The target is a DUF1858 domain-containing protein from Bacillota: MAEMNEQEQQSKEPIRSDMIVRDVILAHPDAAEVLMRVGMGCISCPAALMENLGDACMVHGLDGEEVVKYLNQELNLPQAD

The starting antibody Fv, with its heavy (H:) and light (L:) chains each numbered sequentially: VH: QVQLQESGPGLVKPSETLSLTCTVSGFSVSKYADHWVRQAPGKGLEWLGVIRLAGFTTYNTPFTSRLTISVDTSKNQFSLKLSSVTAADTAVYYCAREELFTIDHWGQGTLVTVSS VL: EIVLTQSPDFQSVTPKEKVTITCRASQSIYSDFHWYQQKPDQSPKLLIKHATRLHSGIPSRFSGSGSGTDFTLTINSLEAEDAATYYCQQDFMGISTFGQGTKLEIK

Predicted starting complex, target first:
């Protein structure tokens, strides 16, 4: 029987605040646009891309759990517990 | 329940500093972004600025040189100071809370009149 | 600066009619756009968030549509209590502006 490949499984998983920003954007290209819209200035900056999402949010004065909730909502992903 | 209440002097003289405080309950000022918005009599809403977590602030461009928004976590309050006021700064001033990137709760507003 | 232009500025309307208010952004703001209602001597009240999402407790006769630059608030069957001034707001990239307002009065 055909099983879901690793890439399909990854794209169905909720985004979490401990994920690295670059990995989030690679798995969900539309995430970059959402992050820009909420005021995360230059998310293409190499330093920001290599941080986890929670830390990246903090340096912009954003709550990482709120951003994750919004990302999952905007990308039609389940919410993380 | 979420509540916000503006307080401060209702009358301010030209060239002085307008100072308002928003006292909040039902949420922690340190965990939500908080906004100031004003409305001149008979006019529309004008966004002044926001203070986010860790004290990060963003101000509307015309106000960047005159506006300071700050937070006092111990009192669960955030504040507005607008320096060098003129009659054009006469307005009802609202504080408001943002949740999930939308302003969802507003204070009742307080009228500040700038007059000599 | 992103300018929001509402249309019309003023509209006198009959109860039970469908009312449409538009708001145009000077550049694309995606869906970072919200509608507020303000009755005389009251604080603004959130109606529609993120362009199309009805806020909790708001009657279903209100709806929002649009994305990018052109946005619409619709009241499908106007009630007398809907007489108010309506404001659109954008908060693209964490910097906000409001439209100039649309006043609805009951005939």
């Amino acid at each position: 029987m055909a099983e879901m490949n690793e890439q399909e499984q990854q794209s169905k998983e909720p985004i979490r605040s401990d994920m690295i920003v670059r990995d989030v954007i690679l798995a969900h290209p539309d995430a970059a646009e959402v992050l820009m819209r909420v005021g995360m200035g230059c998310i293409s900056c190499p330093a920001a891309l290599m941080e986890n999402l929670g830390d990246a949010c903090m340096v912009h004065g954003l709550d990482g759990e709120e951003v994750v909730k919004y990302l999952n909502q905007e990308l039609n992903l389940p919410q993380a517990d | 329940q979420v509540q916000l209440q503006e307080s401060g002097p209702g009358l301010v003289k030209p060239s002085e500093t307008l100072s308002l405080t928003c006292t909040v309950s039902g949420f922690s000022v340190s965990k939500y972004a908080d906004h100031w918005v004003r409305q001149a009599p008979g006019k529309g809403l004008e966004w002044l600025g926001v203070i986010r977590l860790a004290g990060f602030t963003t101000y509307n461009t015309p106000f960047t040189s005159r506006l300071t928004i700050s937070v006092d976590t111990s009192k669960n309050q955030f504040s507005l100071k607008l320096s060098s006021v003129t009659a054009a700064d006469t307005a009802v001033y609202y504080c408001a809370r943002e949740e999930l990137f939308t302003i969802d709760h507003w204070g009742q507003g307080t009228l500040v009149t700038v007059s000599s | 600066e992103i300018v929001l232009t509402q249309s019309p500025d003023f509209q006198s309307v009959t109860p039970k009619e469908k009312v449409t208010i538009t708001c145009r952004a000077s550049q694309s703001i995606y869906s970072d756009f919200h509608w507020y209602q303000q009755k005389p001597d009251q604080s603004p009240k959130l109606l529609i968030k993120h362009a199309t999402r009805l806020h909790s407790g708001i009657p279903s006769r209100f709806s929002g549509s649009g994305s990018g630059t052109d946005f619409t608030l619709t009241i499908n069957s106007l009630e007398a209590e809907d007489a108010a001034t309506y404001y659109c707001q954008q908060d693209f990239m964490g910097i906000s502006t409001f439209g100039q307002g649309t006043k609805l009065e009951i005939k």

All structures and outcomes here were computed rather than measured, so read every effect on binding as a prediction.

## Candidate 1: Neighbors in CDR-H3

Together, H:p.Glu99Lys and H:p.Leu100Tyr seemed to diminish predicted affinity sharply. In the starting design, H:Glu99 only grazed target Glu66, whereas H:Leu100 hydrogen-bonded to it through the backbone and rested against target Glu66, Lys69 and Tyr70. The variant had no reliable pose, and neither mutation could be blamed alone.

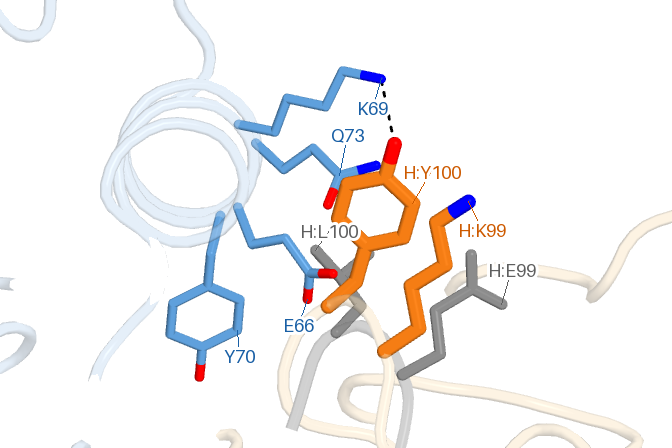
H:p.Leu100Tyr and H:p.Glu99Lys near target Glu66, Lys69, Tyr70 and Gln73, with old side chains gray, new ones orange and target residues blue. Throughout, dashed lines are the polar contacts of just the one model drawn; only those that persist from model to model count as bonds in the text.

## Candidate 2: CDR-H3 and CDR-L3

With H:p.Leu100Asp and L:p.Asp91Ser, the binder was predicted to bind far less avidly than the starting design. L:Asp91 had only brushed target Arg37. Replacing H:Leu100 with a carboxylate near target Glu66 may have traded packing for repulsion, but no dependable complex emerged to show it.

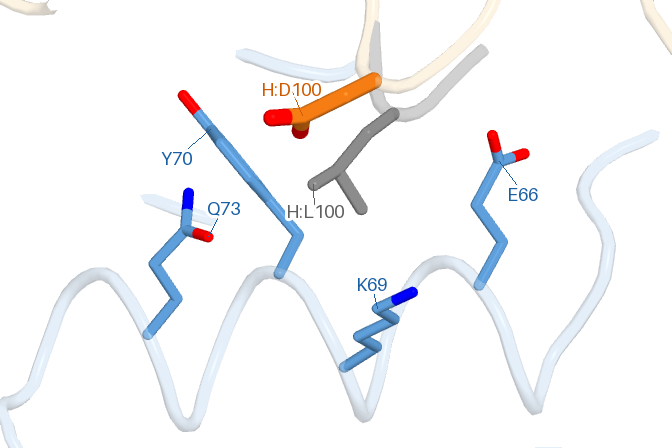
H:p.Leu100Asp overlaid on the earlier pose, beside target Glu66, Lys69, Tyr70 and Gln73.

## Candidate 3: Arginine at H:54

It appeared that H:p.Ala54Arg, in CDR-H2, left predicted affinity much higher. Alanine had made no lasting contact, while arginine lay against target Met58. Its long, partly hydrocarbon side chain probably reached a surface that a methyl group could not. This candidate became the current lead.

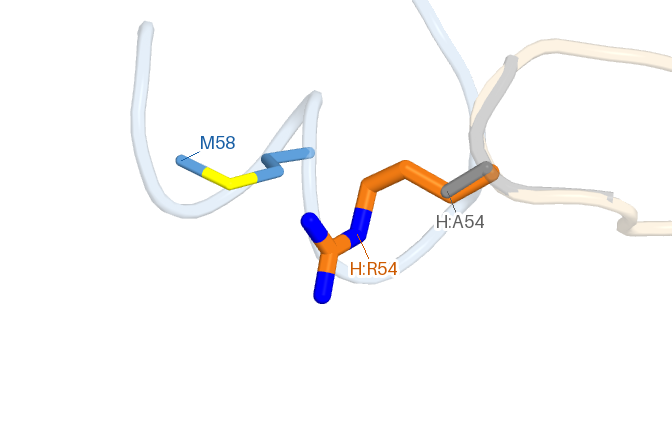
H:p.Ala54Arg beside target Met58.

## Candidate 4: Tyrosine at L:50

The CDR-L2 mutation L:p.His50Tyr seemed to cut modeled affinity far below the current lead's. Histidine had leaned on target Tyr70, and tyrosine kept that contact while also reaching target Gln73. These contacts did not explain the loss.

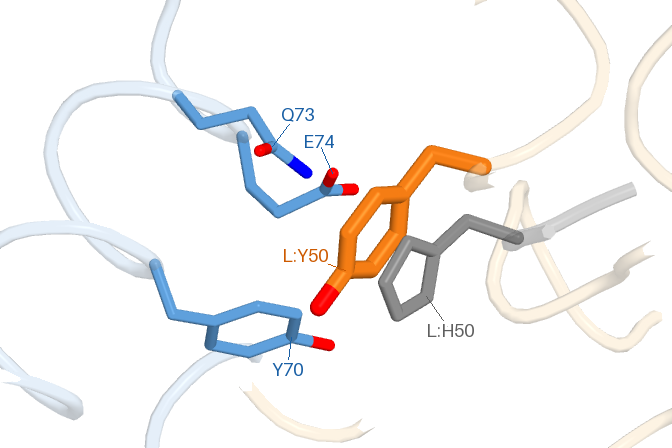
L:p.His50Tyr with target Tyr70, Gln73 and Glu74.

## Candidate 5: CDR-H2 and CDR-L3

With H:p.Leu53Tyr and L:p.Asp91Thr, the binder was expected to bind about as before. H:Tyr53 retained leucine's backbone hydrogen bond to target Gly61 and its contact with Asp63, while its other packing shifted from Gly61 to Met58 and Leu62. A bond between backbones can survive a side-chain swap, which may explain the tolerance. L:Thr91, like aspartate, only skimmed target Arg37. Neither mutation was kept.

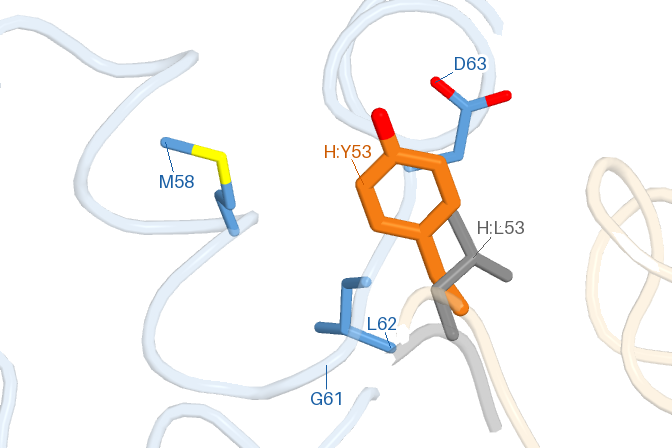
H:p.Leu53Tyr among target Met58, Gly61, Leu62 and Asp63.

## Candidate 6: Methionine at H:101

It seemed that H:p.Phe101Met, in CDR-H3, left computed affinity much lower. Both side chains touched target Val38, Val67 and Tyr70, suggesting that a flat, rigid ring suited this hydrophobic patch better than a flexible chain. Elsewhere, H:Glu99 came close to the similarly charged target Glu66, and L:Tyr30 gained a hydrogen bond to target Glu33.

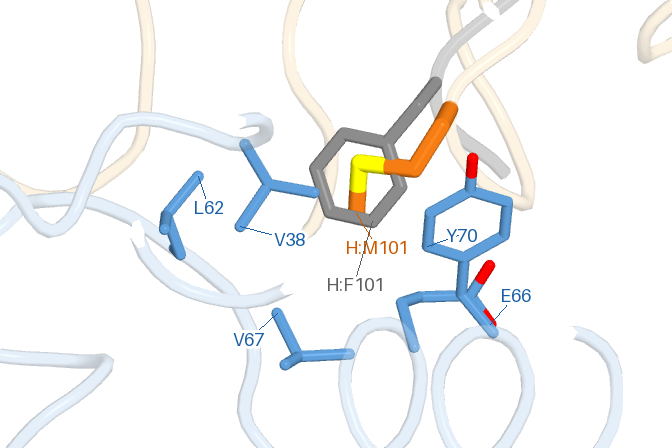
H:p.Phe101Met with target Val38, Leu62, Glu66, Val67 and Tyr70.

## Candidate 7: CDR-H2 and CDR-H3

Combining H:p.Arg54Gly and H:p.Phe101Arg appeared to diminish predicted affinity greatly. The binder adopted a different pose, in which H:Gly54 had lost target Met58 and scarcely reached Tyr70. H:Arg101 left the hydrophobic patch to lie against target Met36 and Gly41 and hydrogen-bond to the Gly39 backbone. The cost of burying a charge may have contributed to the shift.

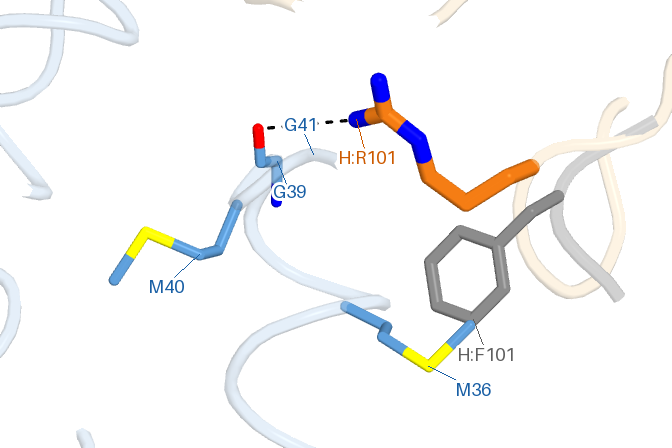
H:p.Phe101Arg near target Met36, Gly39, Met40 and Gly41, with the old binder overlaid on the new pose.

## Candidate 8: CDR-H2 and CDR-L1

With H:p.Arg54Phe and L:p.Asp32Tyr, the binder was predicted to hold the target far less tightly. No trustworthy pose was found. The mutations replaced both the arginine resting on target Met58 and the aspartate salt-bridged to target Arg37, a charge pairing that neutral tyrosine cannot reproduce. Either change could have mattered.

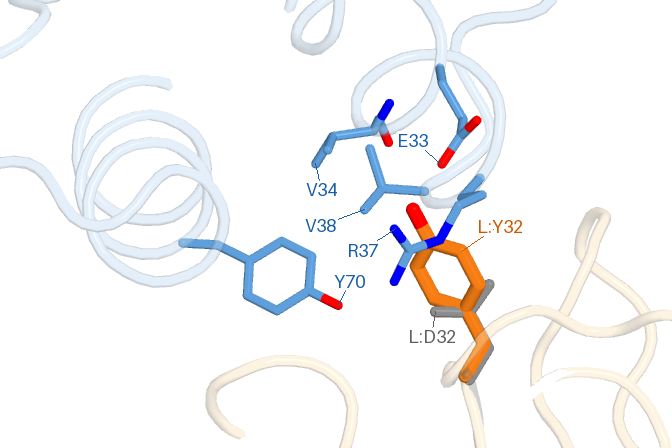
L:p.Asp32Tyr overlaid on the earlier pose, near target Glu33, Val34, Arg37, Val38 and Tyr70.

## Candidate 9: CDR-L1 and CDR-L2

It appeared that L:p.Tyr30Asp and L:p.His50Thr left modeled affinity far lower. In the current lead, L:Tyr30 lay against target Glu33 and Arg37, and L:His50 against target Tyr70. Shorter side chains plausibly gave up that packing, although the variant could not be placed with confidence.

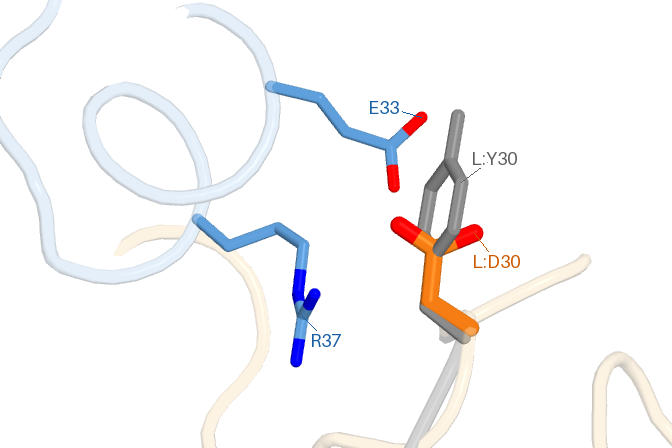
L:p.Tyr30Asp overlaid on the earlier pose, beside target Glu33 and Arg37.

## Candidate 10: Glycine at H:101

H:p.Phe101Gly seemed to weaken predicted affinity severely. Glycine offered no side chain to cover target Val38, Val67 and Tyr70, and the binding mode became uncertain. Like the methionine result, this pointed to the ring as an anchor.

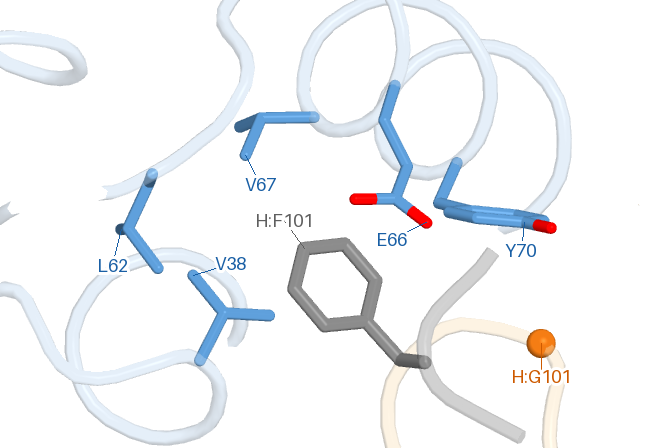
H:p.Phe101Gly with target Val38, Leu62, Glu66, Val67 and Tyr70.

## Candidate 11: Arginine at H:56

With H:p.Phe56Arg, in CDR-H2, the binder was expected to bind much less avidly. Phenylalanine had covered target Val59, His60 and Gly61, where a helix runs into a loop. The variant lacked a convincing pose, perhaps because a charged group was a poor substitute for a nonpolar face.

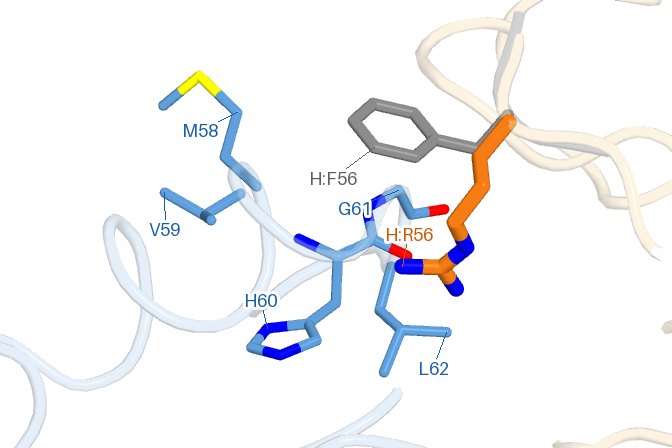
H:p.Phe56Arg overlaid on the earlier pose, along target Met58 through Leu62.

## Candidate 12: L:31 and L:53

It seemed that L:p.Ser31Trp in CDR-L1 and L:p.Arg53Asn in CDR-L2 left computed affinity much lower. L:Ser31 had only grazed target Arg37, but L:Arg53 had pressed against target Gln73 and formed a salt bridge with Glu74. With no reliable pose, both added bulk and lost charge remained possible causes.

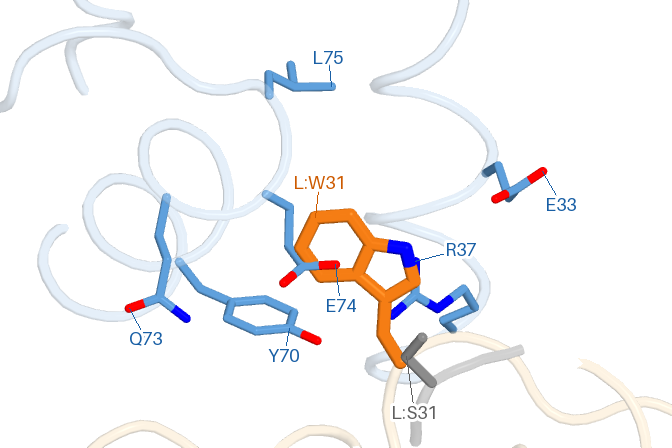
L:p.Ser31Trp overlaid on the earlier pose, near target Glu33, Arg37, Tyr70, Gln73, Glu74 and Leu75.

## Candidate 13: H:56 and L:93

H:p.Phe56Val and the CDR-L3 mutation L:p.Met93Ile together seemed to diminish predicted affinity. H:Val56 still met target His60 and Gly61 but lost Val59. L:Met93 had rested on target Met36 and shared a backbone hydrogen bond with Arg37, whereas isoleucine only brushed them. Contacts thinned at both sites, so either could have contributed.

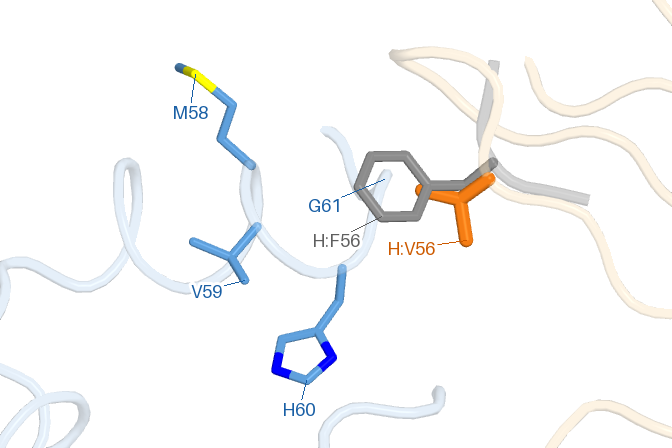
H:p.Phe56Val beside target Met58, Val59, His60 and Gly61.

## Candidate 14: Glutamine at H:56

With H:p.Phe56Gln, modeled binding was far weaker. No clear pose remained after a flexible amide replaced the ring over target Val59, His60 and Gly61. Since glutamine is neutral, charge was probably not the only difficulty at this position.

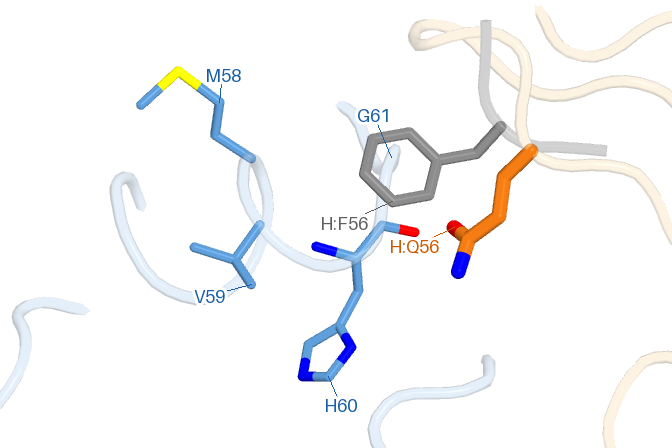
H:p.Phe56Gln beside target Met58, Val59, His60 and Gly61.

## Candidate 15: Threonine at H:56

It appeared that H:p.Phe56Thr also left predicted affinity far lower. The complex was poorly defined, although the candidate carrying similarly sized valine had kept some of phenylalanine's contacts. Taken together, the substitutions suggested that this site favored a broad, nonpolar side chain.

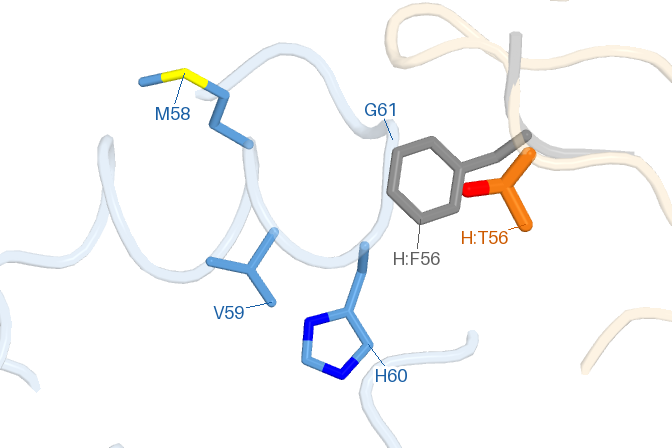
H:p.Phe56Thr overlaid on the earlier pose, along target Met58 through Gly61.

## Candidate 16: Arginine at L:30

L:p.Tyr30Arg seemed to reduce computed affinity steeply. It removed the CDR-L1 ring that lay against target Glu33 and Arg37, and no dependable pose resulted. Aspartate had also fared poorly here, albeit alongside another mutation, so ring packing may have mattered more than either charge.

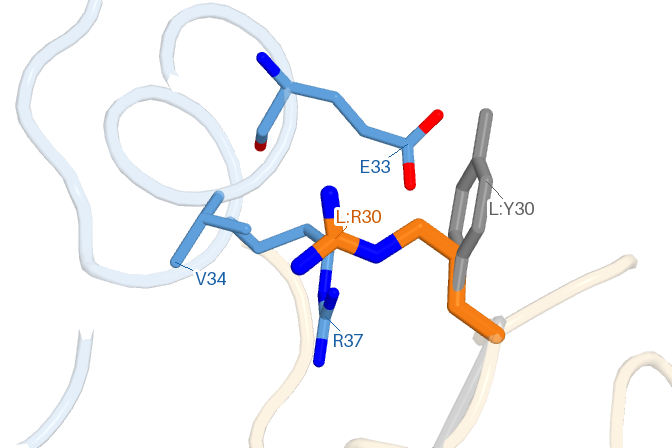
L:p.Tyr30Arg overlaid on the earlier pose, near target Glu33, Val34 and Arg37.

## Candidate 17: H:53 and L:92

With H:p.Leu53Val in CDR-H2 and L:p.Phe92Trp in CDR-L3, the binder was predicted to bind much less avidly. H:Leu53 had contacted target Gly61 and Asp63, and L:Phe92 target Arg37. Valine's branching near the backbone or tryptophan's bulk might have disturbed the fit, but the pose was too uncertain to tell.

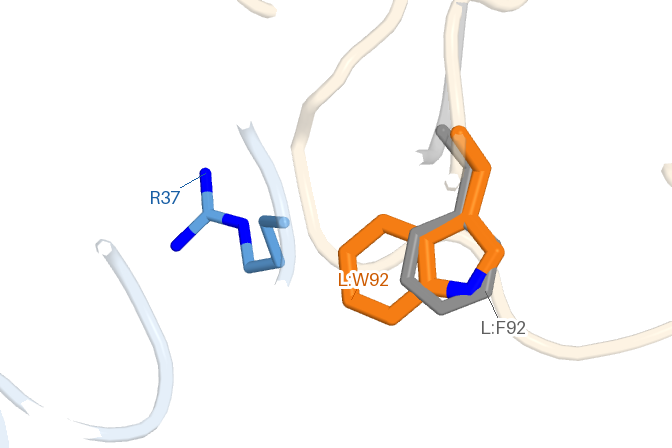
L:p.Phe92Trp overlaid on the earlier pose, beside target Arg37.

## Candidate 18: Neighbors in CDR-L1

It seemed that L:p.Ser31Arg and L:p.Asp32Glu left predicted affinity higher. Where serine had made little contact, L:Arg31 formed a salt bridge with target Glu74, despite sitting near the positive Arg37. L:Glu32 preserved aspartate's packing and salt bridge with target Arg37 and, being one methylene longer, also touched and hydrogen-bonded to target Tyr70. The gain could not be assigned to either mutation alone, and both entered the current lead.

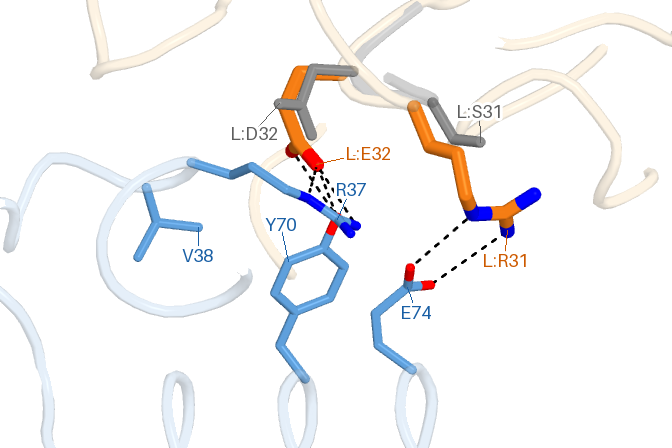
L:p.Asp32Glu and L:p.Ser31Arg with target Arg37, Val38, Tyr70 and Glu74.

## What this target wants

Candidate 18 was the best design overall, carrying H:p.Ala54Arg, L:p.Ser31Arg and L:p.Asp32Glu, and was predicted to bind far better than the starting antibody.

Its sequence: VH: QVQLQESGPGLVKPSETLSLTCTVSGFSVSKYADHWVRQAPGKGLEWLGVIRLRGFTTYNTPFTSRLTISVDTSKNQFSLKLSSVTAADTAVYYCAREELFTIDHWGQGTLVTVSS VL: EIVLTQSPDFQSVTPKEKVTITCRASQSIYREFHWYQQKPDQSPKLLIKHATRLHSGIPSRFSGSGSGTDFTLTINSLEAEDAATYYCQQDFMGISTFGQGTKLEIK

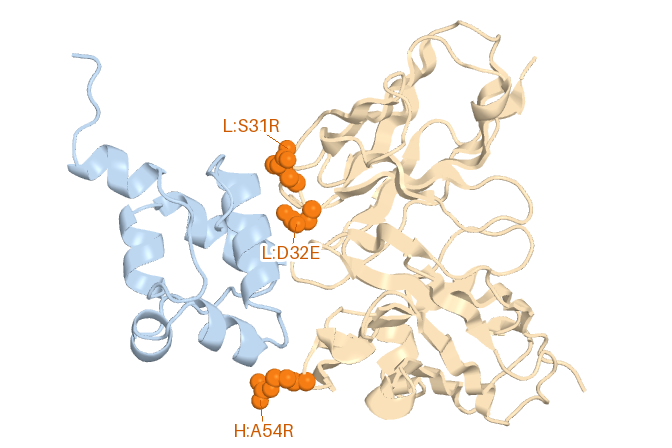
The whole final complex, with the target pale blue, the binder pale orange and side chains that differ from the start as orange spheres.

On the heavy chain, the predictions favored phenylalanine at H:101 against target Val38, Val67 and Tyr70, phenylalanine at H:56 over target Val59 to Gly61, and arginine at H:54 to reach target Met58. H:Leu53 and H:Leu100 supplied packing and backbone hydrogen bonds, with tyrosine apparently tolerated at H:53.

On the light chain, they favored tyrosine at L:30 beside target Glu33 and Arg37, and histidine at L:50 against target Tyr70. Evidence from paired mutations also supported complementary charges, with glutamate at L:32 for target Arg37 and arginines at L:31 and L:53 for target Glu74, along with L:Phe92 and L:Met93 around target Met36 and Arg37.

The predictions argued against replacing the rings at H:56, H:101 or L:30 with small, flexible or charged side chains. Even mild-looking swaps, such as methionine at H:101 or tyrosine at L:50, kept their contacts yet lost much predicted affinity.